# Shaping a helical minibinder against a Tc1-like transposase domain

The target is a Tc1-like transposase DDE domain-containing protein from Gammaproteobacteria: MGLDNVDVWFQDEARFGQQNTTTRLWAKRGSRSRAVKQQQFEYAYLFGSVCPARGIGEALVVPRVNKDTMVEHLKQISTATEKGRHAVVIMDGASWHTDDIAEQFSNVSTIKLPPYSPELNPIEQVWSWLRQHYLANQSFTDYDDIVAKICAAWNRFLDSSKRVTKMCSRRWIELTS

The starting binder has 78 residues: QKEKEREKIKKELQKIIKEFREKMKEMEKKFKKVAEEYDDDDDDDRPDKKIRKLYEEVYDLLSEFIMELPSLPMISKQ

Predicted starting complex, target first:
């Protein structure tokens, strides 16, 4: 007999957006201000986690990756974990990962996978899906547009709990049902 | 009574997690050793083959860990 009520989550961060190597278009014609405003680097970071057995996920879109944003993401998972259950969050080698980052959450434990193990984290397949089906060949107008498109893509991914479970399937997922 | 049961289960979960973390630290050392020992020589033990074997070992360890976790009953809404 195993332990009581555990949810297994897989977590990672991804960067979305574009580097704008702008050619400035100056208003040489007619002396009006016709220059196209130079776009600069516009990126957003997605903290995403999936619980394949339940077909659910949590996401946080932020302008910078740091320890505080990871703590906020873990709070999402803690809040999403039903009373009496414990979340085990399996993550790759983010710099904020330490065994103690989740100690402030009584219902969350984190486990870091070894480096060079991207194929073991099923969320890599989620990143591929988001890039292929929604974000591919997108031009973003500004940071708010990047955020809106990432959020829309993530929500579309989650529209089907069967998709979440199937895409993130591993031998061990079938054992947790 | 239920609180005693939950504390016992929580302690067992923490023990399982601790043991798995130690296995992952051992695997991390193996990955680092392979990455440090290789150049692009043409011998039969290419780094991608050794790294693939380590991936399979981690996959098996992760599968074992998940099998040790408790079976999850369907959660009734209250």
């Amino acid at each position: 007999m195993g332990l009581d009520n555990v949810d297994v989550w897989f977590q990672d961060e991804a960067r979305f957006g574009q580097q704008n190597t702008t050619t400035r278009l100056w208003a040489k014609r007619g002396s009006r201000s016709r220059a196209v405003k130079q776009q600069q680097f516009e990126y957003a970071y997605l903290f995403g986690s999936v619980c394949p057995a339940r077909g659910i996920g949590e996401a946080l879109v932020v302008p910078r990756v740091n320890k505080d944003t990871m703590v906020e993401h873990l709070k999402q998972i803690s809040t999403a974990t039903e009373k009496g259950r414990h979340a085990v969050v399996i993550m790759d080698g983010a710099s904020w990962h330490t065994d103690d980052i989740a100690e402030q959450f009584s219902n969350v434990s984190t486990i870091k996978l070894p480096p060079y193990s991207p194929e073991l984290n099923p969320i890599e397949q989620v990143w591929s899906w988001l890039r292929q089906h929604y974000l591919a060949n997108q031009s973003f107008t500004d940071y708010d547009d990047i955020v809106a498109k990432i959020c829309a893509a993530w929500n579309r991914f989650l529209d089907s709990s069967k998709r979440v479970t199937k895409m993130c399937s591993r031998r061990w997922i079938e054992l947790t049902s | 009574q239920k609180e005693k049961e939950r504390e016992k289960i929580k302690k067992e979960l923490q023990k399982i997690i601790k043991e798995f973390r130690e296995k992952m630290k051992e695997m991390e050392k193996k990955f680092k050793k392979v990455a440090e020992e290789y150049d692009d020589d043409d011998d039969d033990d290419r780094p991608d083959k050794k790294i693939r074997k380590l991936y399979e070992e981690v996959y098996d360890l992760l599968s074992e860990f998940i099998m040790e976790l408790p079976s999850l009953p369907m959660i009734s809404k209250q």

The binder lays two helices and a tail across the target. The site runs from the target's N-terminal loop (Leu3 to Asn5), over strands carrying Val6, Val88 and Ile111, to the Pro114–Tyr116 loop and nearby helical residues Glu119, Leu120 and Trp172. All structures and binding effects here are computed from modelled interfaces, not measured. Each design is built from the current lead and compared with it.

## Along both helices

Met24Asp/Lys25His/Leu72Trp alters the starting binder at two helix 1 residues and one in the tail. Met24 rests on target Pro114, Lys25 grazes target Asp99, and Leu72 touches target Asn5 and Val6. Computed binding goes down sharply, and the model finds no reliable placement. A charge against proline or an oversized tail residue could be responsible.

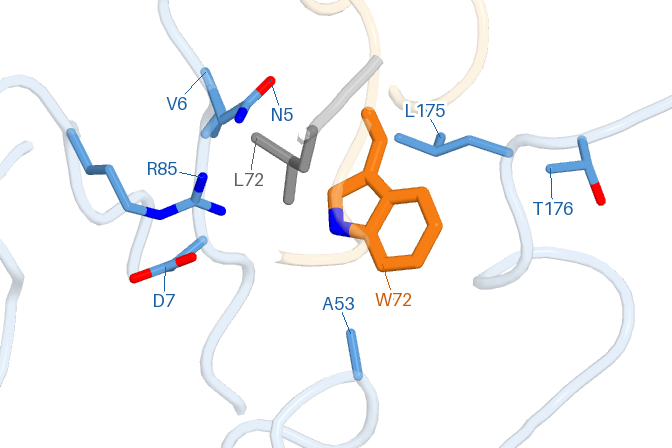
Leu72Trp near target Asn5 and Val6, with the old side chain gray, the new one orange and target residues blue. Each close-up shows one of several predicted models, with close polar atoms joined by dashes; the description keeps to bonds found in a majority of the models.

Tyr55Asn/Glu68Lys changes helix 2. Tyr55 hydrogen-bonds to the backbone of target Tyr116 and lies against that residue, Ser117 and Glu119; Glu68 has no lasting partner. The pair is predicted to be neutral. Asn55 keeps the backbone bond and adds one to target Ser117, suggesting that the ring is dispensable. Lys68 stays unengaged.

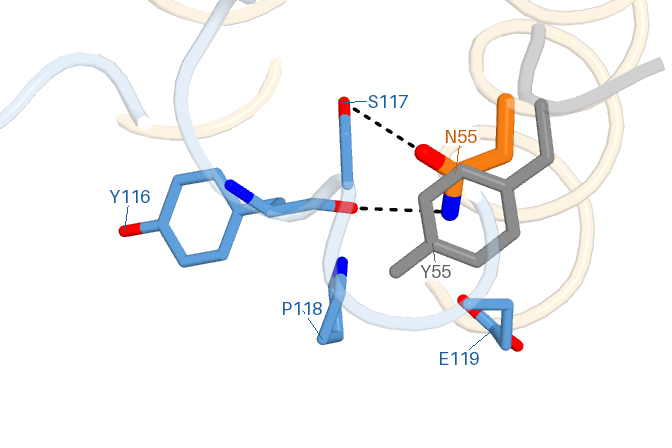
Tyr55Asn beside target Tyr116, Ser117 and Glu119.

Tyr55Arg/Tyr59Leu/Pro70Lys also alters helix 2. Besides Tyr55, it replaces Tyr59, which contacts target Leu120, Arg170, Arg171 and Trp172, and Pro70, which covers target Leu3 through Val6. This design is a better predicted binder and becomes the current lead. The binder settles differently: Arg55 keeps the backbone bond and forms a salt bridge with target Glu119, Leu59 meets target Trp172, and Lys70 reaches target Leu3 and Thr176. The new charge pair may help, as may removing a helical proline, although binder Asp60 loses its salt bridge to target Arg171.

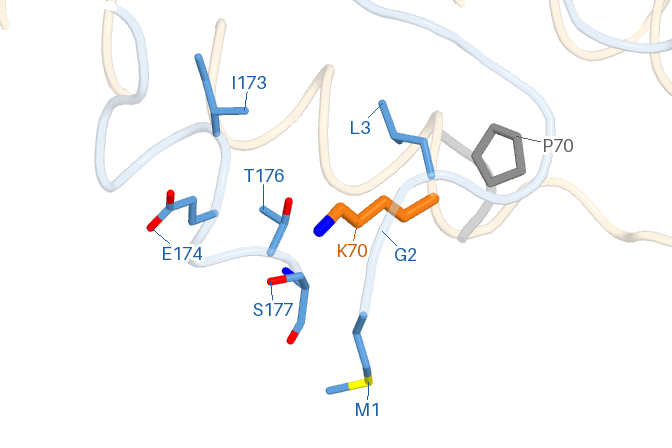
Pro70Lys near target Leu3, Thr176 and Ser177.

## The proline loop and the strands

In Met27Arg/Glu28Ala/Pro73Arg, the outgoing helix 1 residues touch target Pro114 and Pro115 respectively, while tail residue Pro73 skims target Asn5. Computed binding is essentially unchanged, so the lead stays. Arg27 only brushes target Pro114, Ala28 leans on it, and Arg73 meets target Asp4. These contacts appear replaceable.

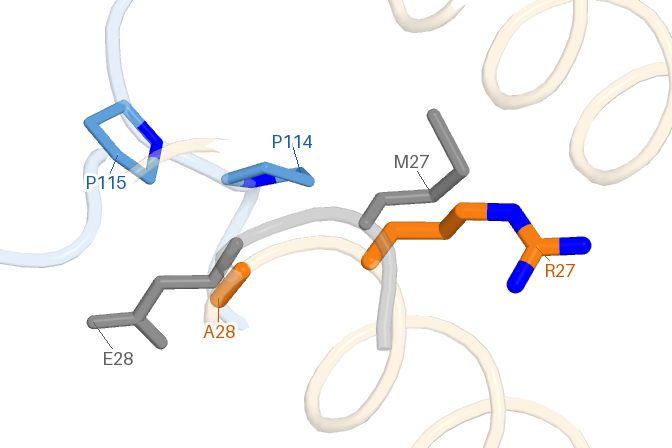
Glu28Ala and Met27Arg beside target Pro114 and Pro115.

Gln14Leu/Phe31Asp/Phe65Val replaces a glutamine lightly touching target His86 and Ser109, and two aromatic rings. Phe31 lies against target Pro114 and Tyr116, and Phe65 against target Val88 and Ile111. The combination is predicted to be strongly deleterious, with no dependable bound arrangement. Stripping nonpolar cover from two patches is a plausible cause.

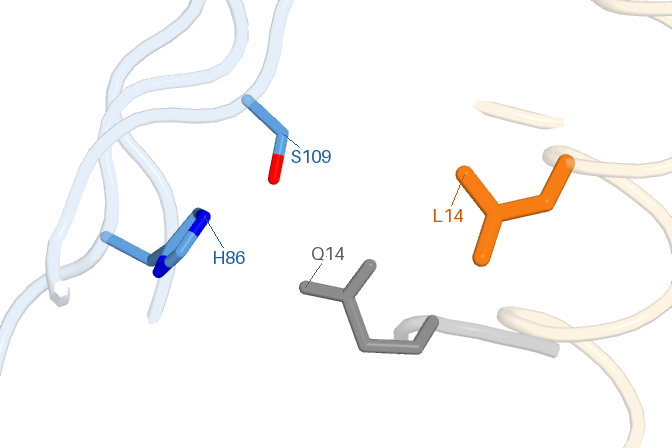
Gln14Leu, overlaid on the lead's pose, near target His86 and Ser109.

Arg21Tyr/Leu69Phe/Lys70Glu comes next. Arg21 hydrogen-bonds to the backbone of target Thr110, Leu69 touches target Val6, and Lys70 meets target Leu3 and Thr176. The design is inferior by the score. Tyr21 bonds to target Asp99 instead, Phe69 spreads over target Leu3, Val6 and Val88, and Glu70 retains only Thr176. Binder Met27, Leu62 and Ile66 lose contacts, so the larger ring may disturb the fit, though the lost backbone bond or reversed charge could also matter.

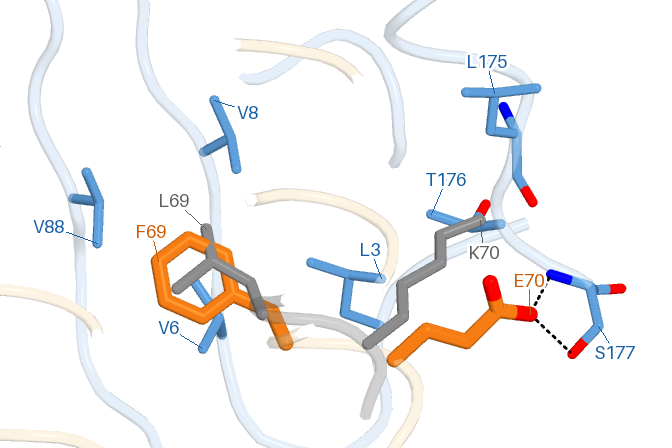
Lys70Glu and Leu69Phe near target Leu3, Val6, Val88 and Thr176.

Phe65Tyr/Met67Asn adds a hydroxyl to the ring lying on target Val88 and Ile111, and replaces a methionine touching target Thr176. The result is a much poorer predicted binder. Tyr65 keeps both partners, but Asn67 disengages, and binder Ile66 and Leu69 lose target Val8 and Val6. A hydroxyl may be costly to bury on this greasy surface, though losing methionine could contribute.

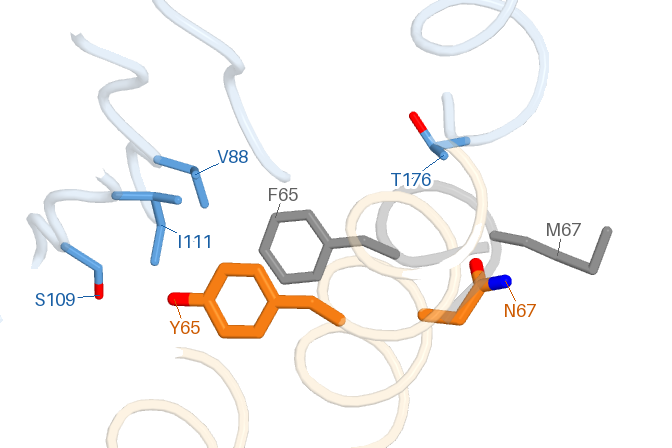
Phe65Tyr and Met67Asn with target Val88, Ile111 and Thr176.

## The two ends of the site

Ala35Phe/Met74Ile changes a helix 1 contact with target Tyr116 and a tail contact with target Asp4. Computed binding holds roughly level, and neither swap is kept. Both residues retain their partners, and the backbone of binder Ile75 bonds to target Asn5. Extra bulk at 35 seems to offer little.

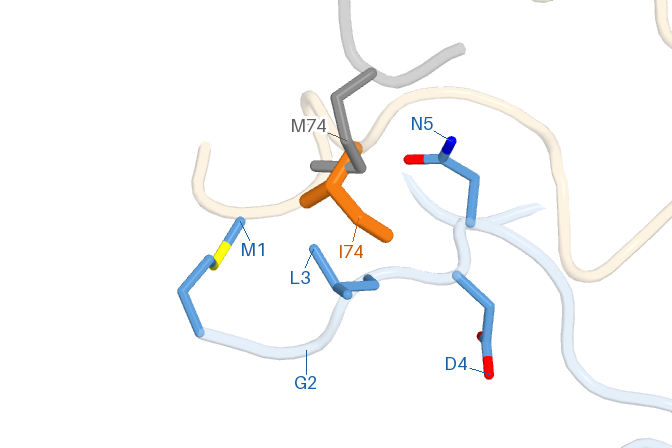
Met74Ile beside target Asp4 and Asn5.

In Ser63Arg/Leu69Phe/Met74Leu, the original side chains graze target Trp172, touch target Val6 and meet target Asp4, respectively. Computed binding goes down. Arg63 reaches target Leu175, Phe69 adds target Val88, and Leu74 stays on Asp4. These contacts do not explain the decline, but Phe69 recurs in poorer designs, which makes it a suspect.

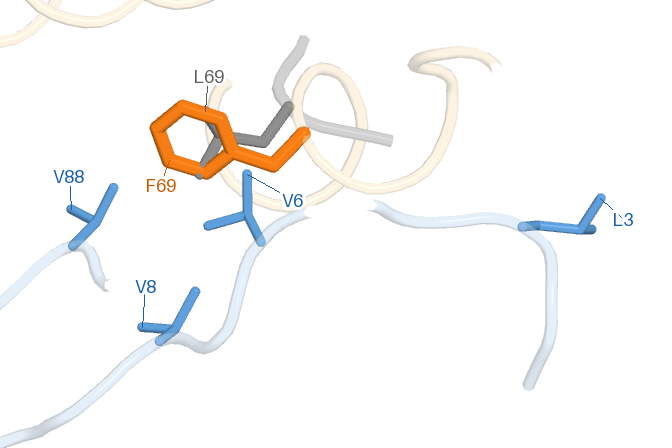
Leu69Phe among target Leu3, Val6, Val8 and Val88.

## Across the central face

Ile17Glu/Glu28Phe/Leu62Ile involves Ile17 against target Ser109, Glu28 against target Pro115, and Leu62 against target Leu113 and Trp172. It is predicted to be neutral and is set aside. As the binder repositions, Glu17 hydrogen-bonds to Ser109, Phe28 covers target Lys112 through Pro115, and Ile62 meets target Ile111 and Trp172. Losses may cancel these gains: binder Arg21 gives up its backbone bond, and Lys25 its salt bridge to target Asp99.

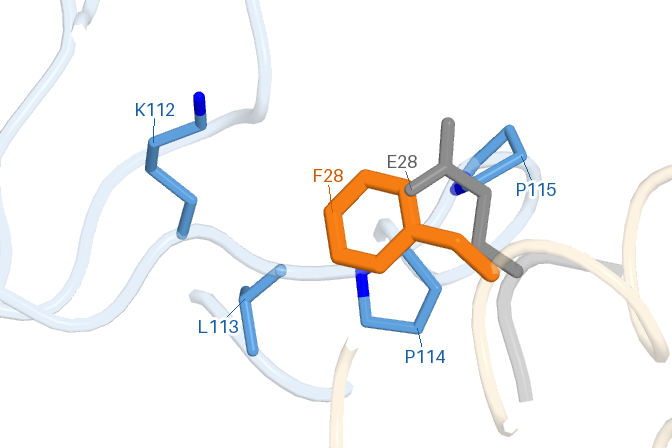
Glu28Phe alongside target Lys112, Leu113, Pro114 and Pro115.

Gln14Tyr/Phe31Val/Leu59Tyr revisits the light contact with target His86 and Ser109, the ring on target Pro114 and Tyr116, and the leucine on target Trp172. The score separates it little from the lead, which stays. Tyr14 rests on His86, Val31 on target Pro115 and Tyr116, and Tyr59 on target Leu120 and Trp172. Position 31 may need nonpolar character more than an aromatic ring.

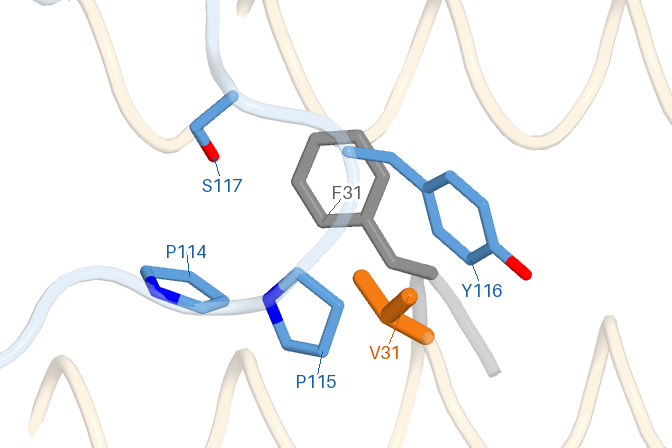
Phe31Val beside target Pro114, Pro115 and Tyr116.

## The rim and the tail

Gln14Met/Met74Asn replaces the glutamine skimming target His86 and Ser109 and the methionine on target Asp4. The pair is predicted to be beneficial and forms the new lead. Both positions keep their partners, while binder Ile17 gains target Val88 and Lys70 bonds to the backbone of target Leu175. Polar asparagine may suit the acidic neighbor, but the direct contacts leave the gain unexplained.

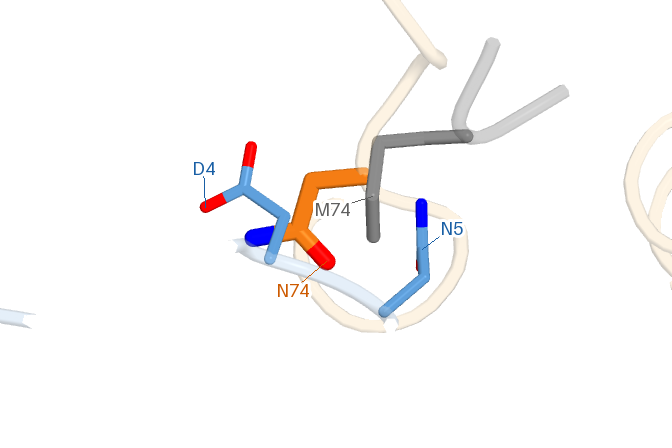
Met74Asn next to target Asp4 and Asn5.

Leu13Met/Asp44Lys/Ile51Met alters Leu13, which touches target Val6 and His86; Asp44, in the connecting loop away from the target; and Ile51, which grazes target Tyr116. Computed binding goes up, and all three are carried forward. Met13 keeps both partners, Met51 lies more fully against Tyr116, and Lys44 remains free. Flexible methionine may reach the ring more easily than branched isoleucine, though no swap is isolated.

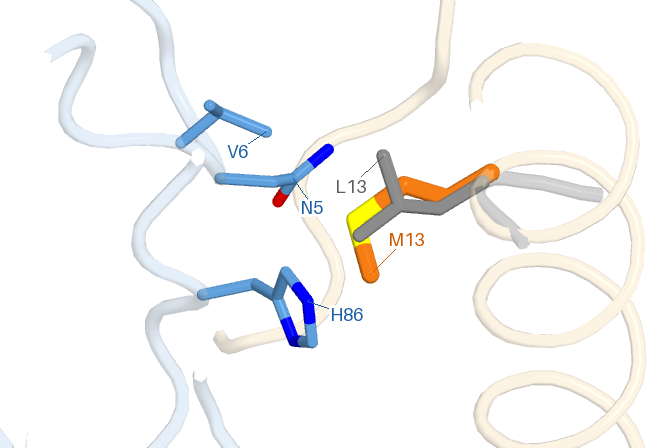
Leu13Met near target Asn5, Val6 and His86.

## Helix 2 and its hydrophobic neighbors

In Val58Ile/Leu59Ala/Asn74Phe, Val58 starts against target Pro114 and Leu120, Leu59 against target Leu120 and Trp172, and Asn74 against target Asp4. This is a poorer predicted binder. Ile58 and Phe74 keep their partners, but Ala59 loses Leu120, and binder Met27, Phe31 and Ala35 shed contacts with the target's proline loop. Alanine may underfill a space that accepts leucine or tyrosine.

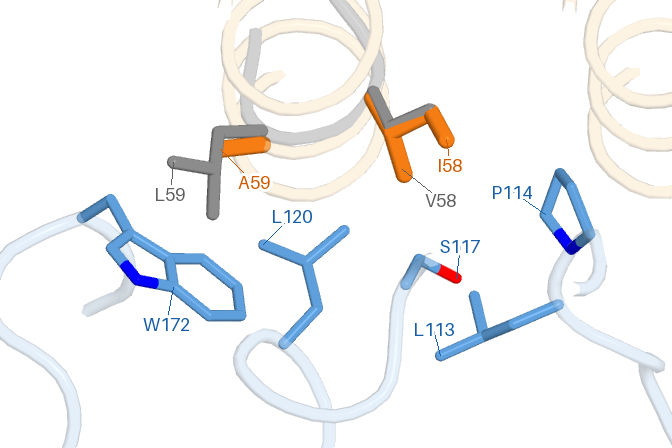
Val58Ile and Leu59Ala near target Pro114, Leu120 and Trp172.

Leu62Tyr/Leu69Tyr/Pro73Tyr replaces Leu62 on target Trp172, Leu69 on target Leu3 and Val6, and Pro73, whose backbone bonds to target Asn5. The design is far inferior by the score and yields no trustworthy complex. Bulky, hydroxyl-bearing rings may crowd these nonpolar sites, consistent with the Phe69 designs.

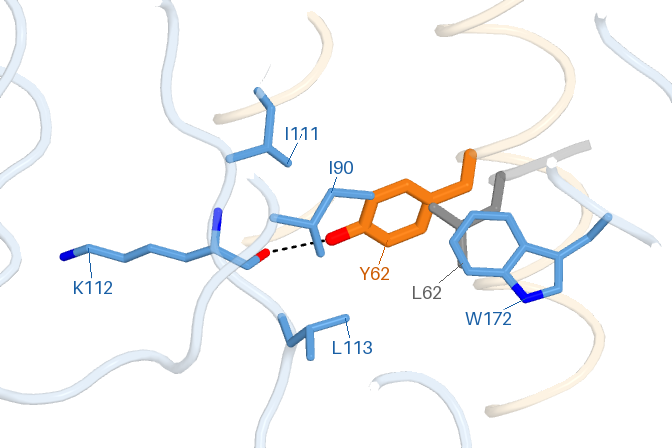
Leu62Tyr among target Ile90, Ile111, Leu113 and Trp172.

## What this target wants

The best design carries Leu13Met/Gln14Met/Asp44Lys/Ile51Met/Tyr55Arg/Tyr59Leu/Pro70Lys/Met74Asn. It is a far better predicted binder than the start, with a confidently modelled interface: QKEKEREKIKKEMMKIIKEFREKMKEMEKKFKKVAEEYDDDDDKDRPDKKMRKLREEVLDLLSEFIMELKSLPNISKQ

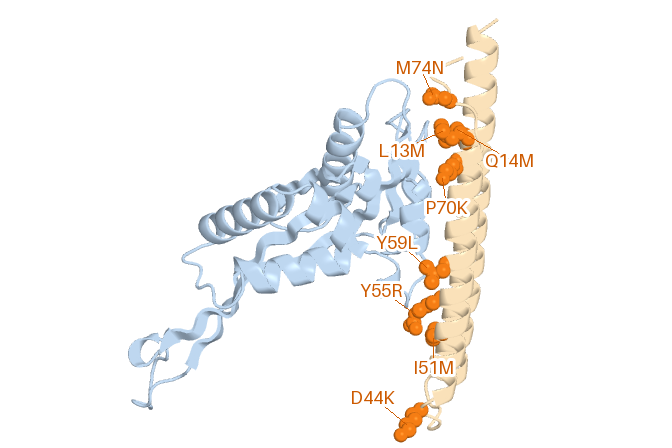
The whole complex, with the target pale blue, the binder pale orange and side chains that differ from the start as orange spheres.

The predictions favor a nonpolar center. Binder Phe20, Met24 and Phe65 cover target Ile111, with Phe65 also on Val88. Moderately sized aliphatic residues at binder 58, 62 and 69, and leucine or tyrosine at 59, suit the surface formed by target Val6, Pro114, Leu120 and Trp172. Nonpolar side chains at binder 31 and 51 meet target Tyr116, and methionines at 13 and 14 meet target His86.

Around that center, they favor polar partners: binder Arg55 for target Glu119, Lys25 for target Asp99, Arg21 and Lys70 for target backbone, and Asn74 beside target Asp4.

Because the swaps come in groups, the cautions are inferences. The predictions argue against aspartate at binder 24 or 31, aromatic rings at 62 or 69, alanine at 59, and valine or tyrosine at 65.